Design review of a minibinder against carbon monoxide dehydrogenase subunit G

The target was subunit G of carbon monoxide dehydrogenase from Alphaproteobacteria. Its site was a long, largely hydrophobic surface formed by helices and strands, which the 77-residue starting binder engaged mainly through its first helix.

Target sequence: MELKGTRVIAAPRAAVWAALNDPDVLKACIPGCESLEGSPEEGFAATVTQKVGPVKATFKGQVTLEDVVEGESYKLVGEGKGGAAGFAKGGAAVKLTDVDEGTQLDYDAEAKVGGKLAQLGSRVIGGFAKSTADKFFDRFQKVVEGVDEAGAEATLEKPPEEKKSWLKRITG

Starting binder: QHHYSSLTAVMLKLLQIAVFLHLAAAVLSEMLEENGGEEPTEEAIEFAESFKEFMEETFGEENGVRVEIEIEFEEDQ

Predicted complex (target, then binder):
């Protein structure tokens, strides 16, 4: 399974990178993400649900970190040693490039699916995987462009209504 | 700087999880439609169990981290 895409986000690279590292942004953008709690040091406990027709599939678990250092490519992350021993493997790469209109975000998500998974879902995999990625990056782009478009001074200090989910959490 | 790299790795993992969940739901949905959509076949149950084992091996730890696949189908009302 391969999933590739490119988007040009009208924001500086630093703002795009900061949003990729904001757990509230990730929770809001990941389709089906119902909760995301934790820290980079401890990892994240996540609940993600996907529904297709009459079927609802839920993941509950912890997402742990691997050895990821550079912001350009992560092909070394998420695969087993030797590369051929795994039953199904995953990897993803995100690359940010400065362009005249802002930042070009390239993503390349790769997962090998073997056995029954490969046989039963090969035709459907491409369509739904693309739909899931498109939803995430559409939401992500809107969040980043809205924050950067509003400027550093006005958005961060004045409009509490755009962030009322965060403020409602405090008053509980 | 280091926090940025770490959280980016979490994001990539969550995207993979979402894709795998979508995949499993899509396959099971297709199986249910072929069977008239009332209850899962033995083949669908075996697929769900294999998928659960795959997710647990890939993302799980011995204690506290579980992959749970819940199959739910809707009736027309």
């Amino acid at each position: 399974m391969e999933l590739k895409g490119t988007r040009v986000i009208a924001a500086p690279r630093a703002a795009v990178w900061a949003a990729l590292n904001d757990p509230d942004v990730l929770k809001a953008c990941i389709p089906g993400c119902e909760s995301l709690e934790g820290s980079p040091e401890e990892g994240f406990a996540a609940t993600v649900t996907q529904k297709v027709g009459p079927v609802k599939a839920t993941f509950k678990g912890q997402v742990t970190l691997e050895d990821v250092v550079e912001g350009e490519s992560y092909k070394l992350v998420g695969e087993g040693k030797g590369g051929a021993a795994g039953f199904a493997k995953g990897g993803a790469a995100v690359k940010l490039t400065d362009v005249d209109e802002g930042t070009q975000l390239d993503y390349d998500a790769e997962a090998k699916v073997g056995g029954k998974l490969a046989q039963l879902g090969s035709r459907v995999i491409g369509g739904f995987a693309k739909s899931t990625a498109d939803k995430f990056f559409d939401r992500f782009q809107k969040v980043v462009e809205g924050v950067d478009e509003a400027g550093a001074e006005a958005t961060l200090e004045k409009p509490p209504e755009e962030k009322k989910s965060w403020l409602k959490r405090i008053t509980g | 700087q280091h926090h940025y790299s770490s959280l980016t790795a979490v994001m990539l993992k969550l995207l993979q999880i979402a894709v795998f969940l979508h995949l499993a739901a899509a396959v099971l949905s297709e199986m249910l439609e072929e069977n008239g959509g009332e209850e899962p076949t033995e083949e669908a149950i075996e697929f769900a169990e294999s998928f659960k084992e795959f997710m647990e091996e890939t993302f799980g730890e011995e204690n506290g981290v579980r992959v749970e696949i819940e199959i739910e189908f809707e009736e027309d009302q």

All structures and binding effects here were predicted by a model, and experiments might show otherwise. Each variant was made from and compared with the best design so far, called the parent sequence. Edited positions always belong to the binder.

Changing S to W at position 29 and E to L at position 68 left predicted binding about the same. The tryptophan extended serine's contact with target V52 to G53 and P54, while L68 formed a backbone hydrogen bond with target K60. The added contacts brought no clear benefit, and neither edit was kept.

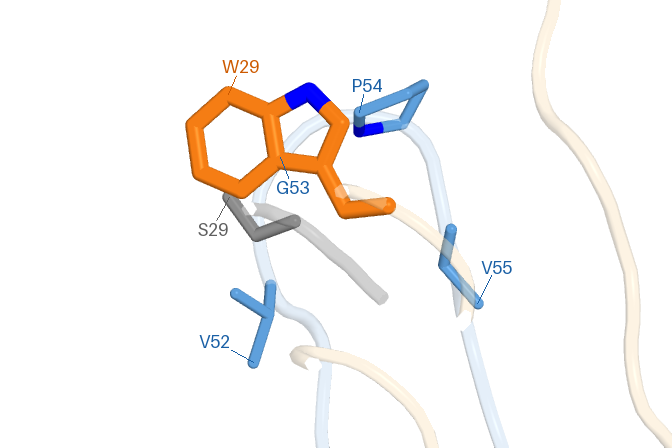
S to W at position 29, with the old side chain gray, the new one orange and target V52, G53, P54 and V55 blue. Throughout, dashed lines are the polar contacts of just the one model drawn; the text follows the consensus of the predictions, so the two can differ.

Y to H at position 4 with A to F at position 25 was predicted to weaken binding greatly. Y4 had touched target W17 and hydrogen-bonded to N21, while A25 lay against target V52 and V55. The variant could not be placed reliably on the target, so crowding by phenylalanine remained only a possible explanation. Both edits were dropped.

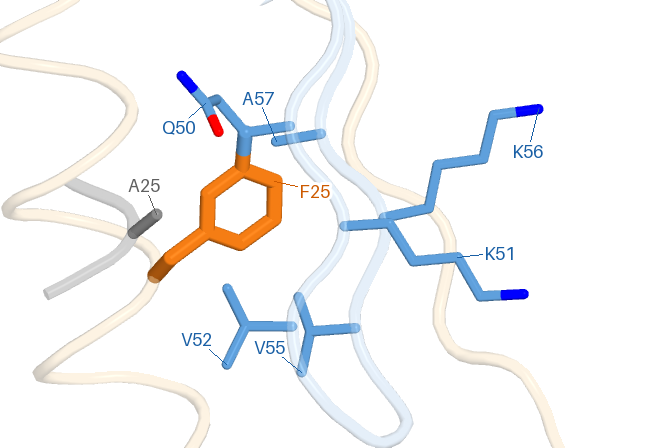
A to F at position 25, with target V52 and V55.

With L to A at position 7 and V to L at position 65, predicted binding was essentially unchanged, and the parent sequence stood. A7 kept target N21 but lost D22, P23 and F44, and position 65 still met target Q62. New contacts from binder Y4 and S5 may have offset the loss.

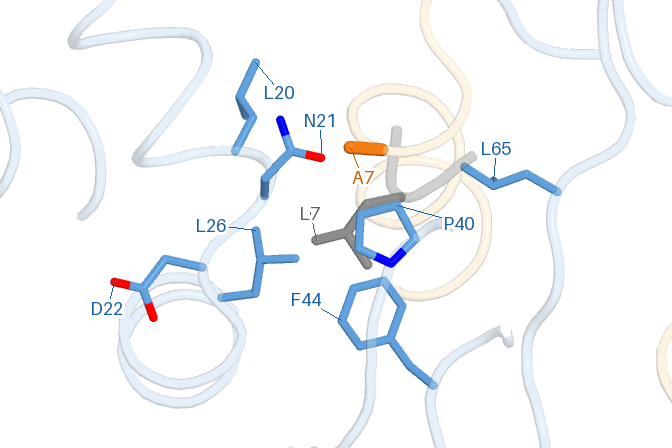
L to A at position 7, with target N21, D22 and F44.

V to M at position 10 with S to D at position 50 was expected to enhance affinity, and both edits entered the parent sequence. Methionine retained target F44 and V63 and also reached L36 and L65, plausibly filling this hydrophobic patch better. In the second helix, where serine had made no lasting contact, D50 met target G115 and hydrogen-bonded to the K116 backbone. Either edit, or both, could have produced the gain.

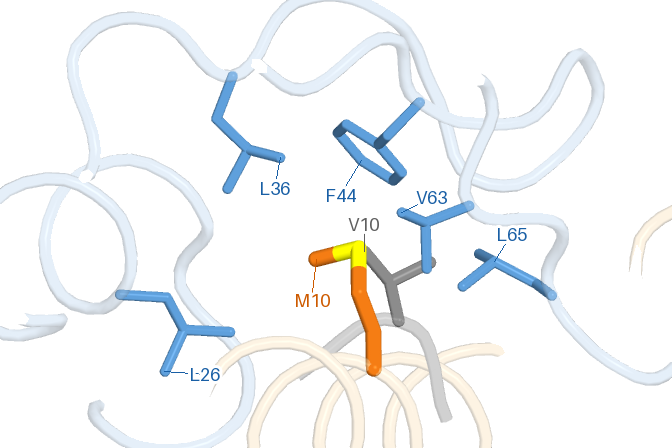
V to M at position 10, with target L36, F44, V63 and L65.

Predicted binding was reduced by F to M at position 54 with R to N at position 66, so neither was adopted. In the updated parent sequence, F54 rested on target K112, V113, G114 and L117. Methionine kept L117 but otherwise moved to target G86 and F87, suggesting that the flat ring suited its site better. Position 66 only grazed the target either way.

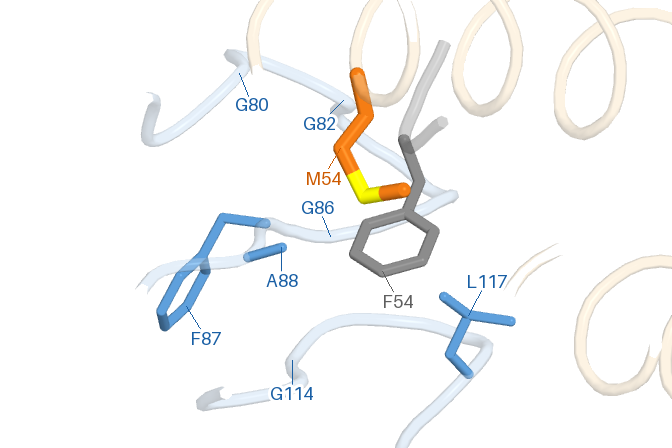
F to M at position 54, with target G86, F87, G114 and L117.

L to M at position 7 with T to M at position 58 was expected to hurt and was set aside. M7 added target P40, and position 58, previously uninvolved, reached target L76 and V77. However, the binder shifted, separating M10 from target L36 and L12 from target A109, which may have outweighed the additions.

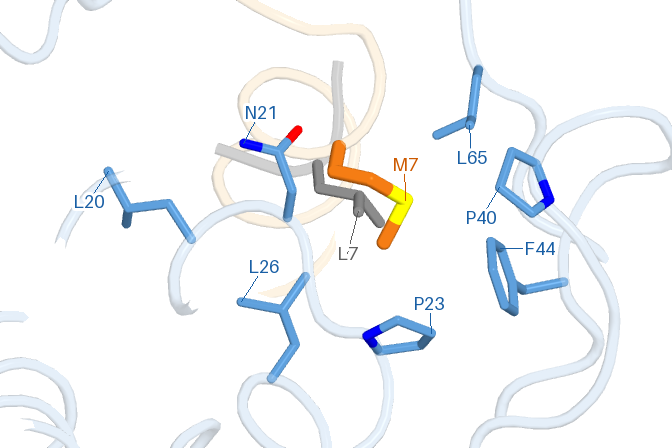
L to M at position 7, with target N21, P40 and F44.

Combining L to M at position 23 with F to L at position 54 was predicted to weaken binding, and the pair was discarded. As the binder moved, M23 kept target I125 but traded F128 for L117. L54 left the phenylalanine's site for target G80, K81, F87 and A88, again consistent with a preference for an aromatic ring.

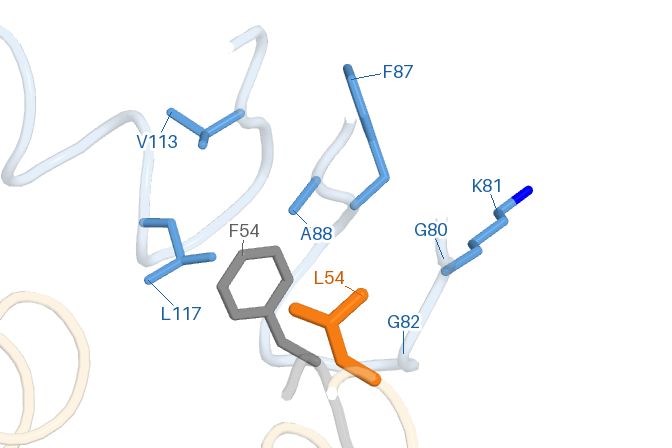
F to L at position 54, with target K81, F87, V113 and L117.

Q to A at position 1 with F to W at position 20 was expected to reduce affinity and was not kept. Position 1 had no stable contact in either form. F20 had fitted among target M1, A111, V113 and L117, whereas tryptophan merely brushed A88 and A111 in a shifted complex. The larger ring probably did not fit.

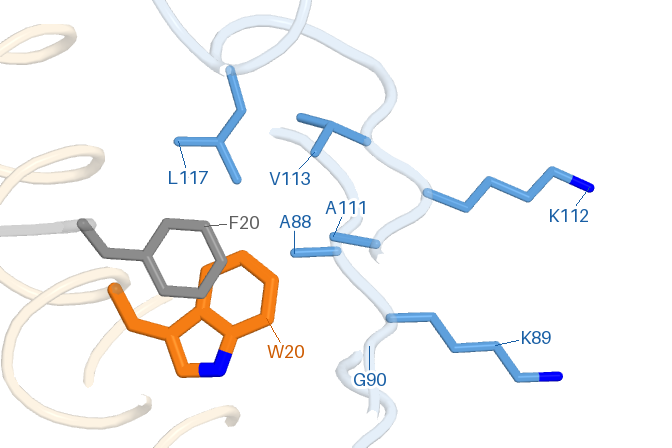
F to W at position 20, with target A88, A111, V113 and L117.

Editing Y to D at position 4 and Q to V at position 16 reduced predicted binding, leaving the parent sequence in place. Y4 had engaged target W17 and N21, and Q16 had reached target M1 and A111. Neither replacement held a contact, perhaps because both were too short. Binder D50 also lost its hydrogen bond to target K116.

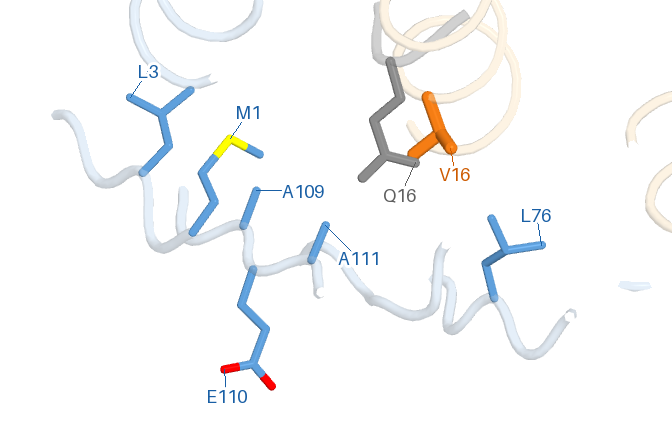
Q to V at position 16, with target M1, E110 and A111.

E to S at position 68 with E to D at position 72 was expected to hurt, and both were dropped. The backbone partners of these strand residues moved from target K60 to T58 and from K56 to P54, a slip of two residues. Although the bonds involved only backbone atoms, the side chains may have helped set the alignment.

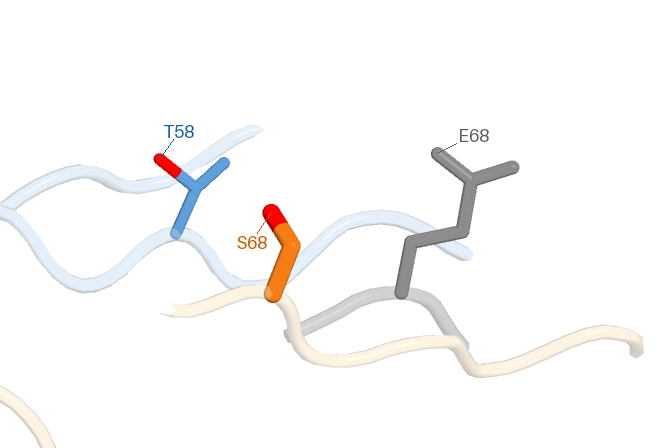
E to S at position 68, with target T58 and the old binder laid onto the new pose.

F to W at position 20 with A to L at position 25 was predicted to weaken binding and was rejected. Leucine expanded alanine's contacts with target V52 and V55 to include Q50, K51, K56 and A57. The binder shifted, though, and W20 gave up phenylalanine's partners for target A88. Enlarging these positions again looked unfavorable, although neither was tested alone.

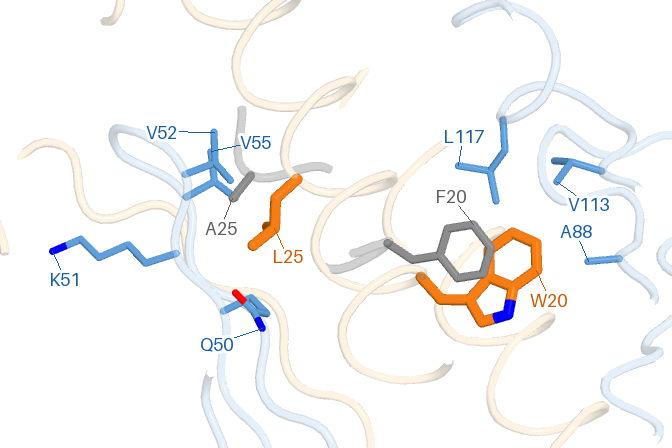
A to L at position 25 and F to W at position 20, with target V52, V55, A88 and V113.

With M to A at position 10 and V to I at position 27, predicted binding was reduced, and neither edit was retained. Alanine kept target F44 but lost L36, V63 and L65, while I27 added target L117 to L120. Together with the earlier move from valine to methionine, this suggested that hydrophobic reach mattered at position 10.

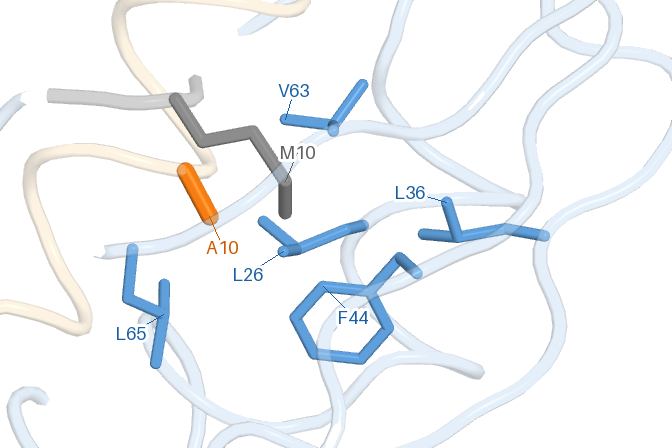
M to A at position 10, with target L36, F44, V63 and L65.

L to W at position 15 with V to L at position 65 was expected to reduce affinity and was discarded. Tryptophan exchanged leucine's partners, target I30 and F136, for L3, A109, A129 and T132 as the binder moved. Its bulk was the likelier cause, since L65 still touched target Q62 and had earlier appeared in a neutral variant.

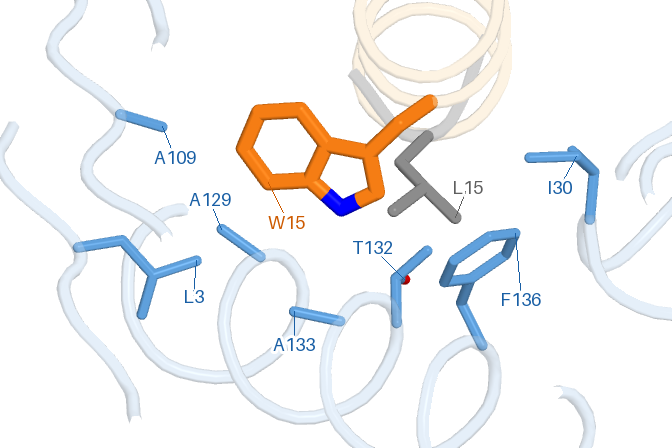
L to W at position 15, with target L3, I30, T132 and F136.

A to H at position 18 with F to W at position 59 was predicted to weaken binding, so the parent sequence stayed. Like alanine, histidine hydrogen-bonded to target Q50, and it added P31 and T132. Binder position 59 remained at the fringe of the interface. The contacts did not explain this result.

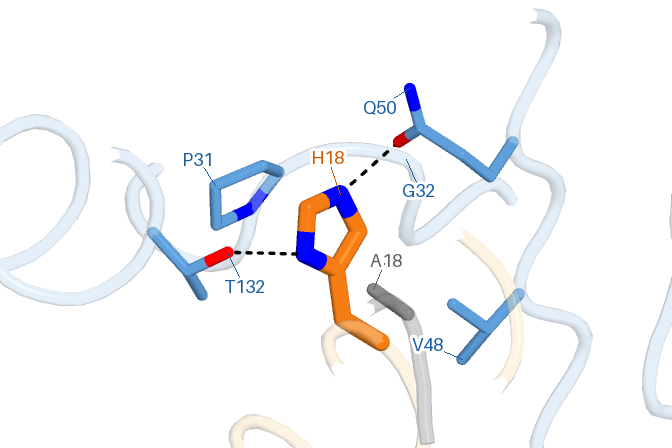
A to H at position 18, with target P31, Q50 and T132.

T to I at position 8 with V to M at position 67 was predicted to strengthen binding, and both edits were kept. Threonine had touched target F87 and V94, whereas isoleucine met W17, L20, N21 and V94, mostly nonpolar neighbors that plausibly favored hydrocarbon over a hydroxyl. Position 67 still contacted target F59, and its contribution could not be separated. The gain came despite the loss of binder Y4's hydrogen bond to target N21.

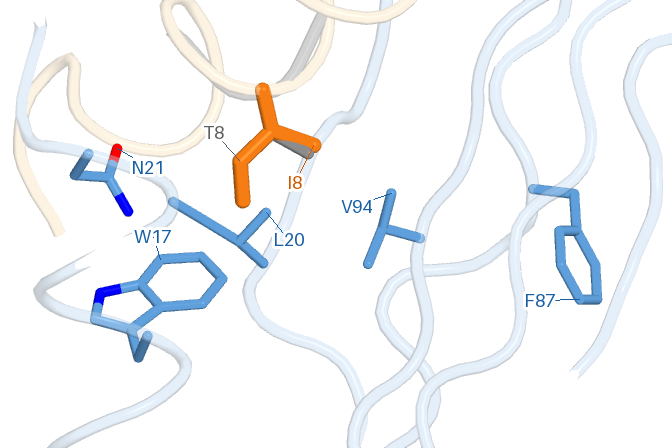
T to I at position 8, with target W17, L20, N21 and V94.

That variant was the best overall. It carried I8, M10, D50 and M67, and its predicted binding was greatly improved over the start, with a confidently modelled interface.

Final binder: QHHYSSLIAMMLKLLQIAVFLHLAAAVLSEMLEENGGEEPTEEAIEFAEDFKEFMEETFGEENGVRMEIEIEFEEDQ

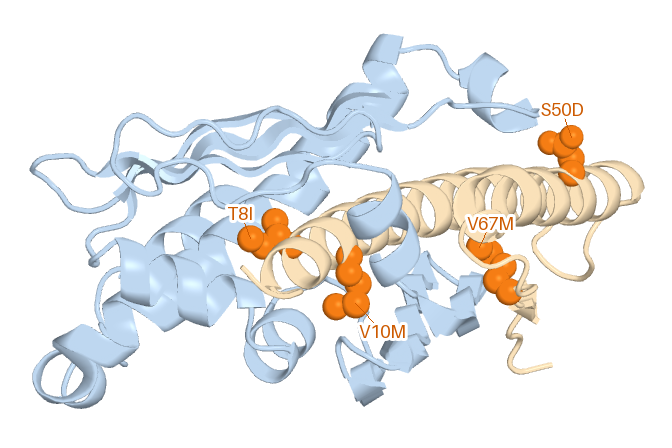
The final complex, with the target pale blue, the binder pale orange and side chains that differ from the start as orange spheres.

The predictions favored a hydrophobic first helix on the binder, with I8 against target W17 and L20, a long side chain at position 10 against target L36, F44 and V63, and leucine at 15 near target I30 and F136. Binder M11, L12, L14, V19 and L21 also carried the interface but were never varied. Phenylalanine appeared to suit positions 20 and 54, both beside target V113 and L117. The favored design also kept Y4 and Q16, placed D50 at the backbone of target K116, and paired its strand residues E68, E70 and E72 with target K60, T58 and K56.

Because all edits came in pairs, single-position preferences remained inferences. The predictions argued against tryptophan at 15 or 20, enlarging the alanines at 18 or 25, trimming position 10 to alanine, and shortening E68 and E72 together. Extra contacts did not improve predicted binding when they came with a shift of the binder.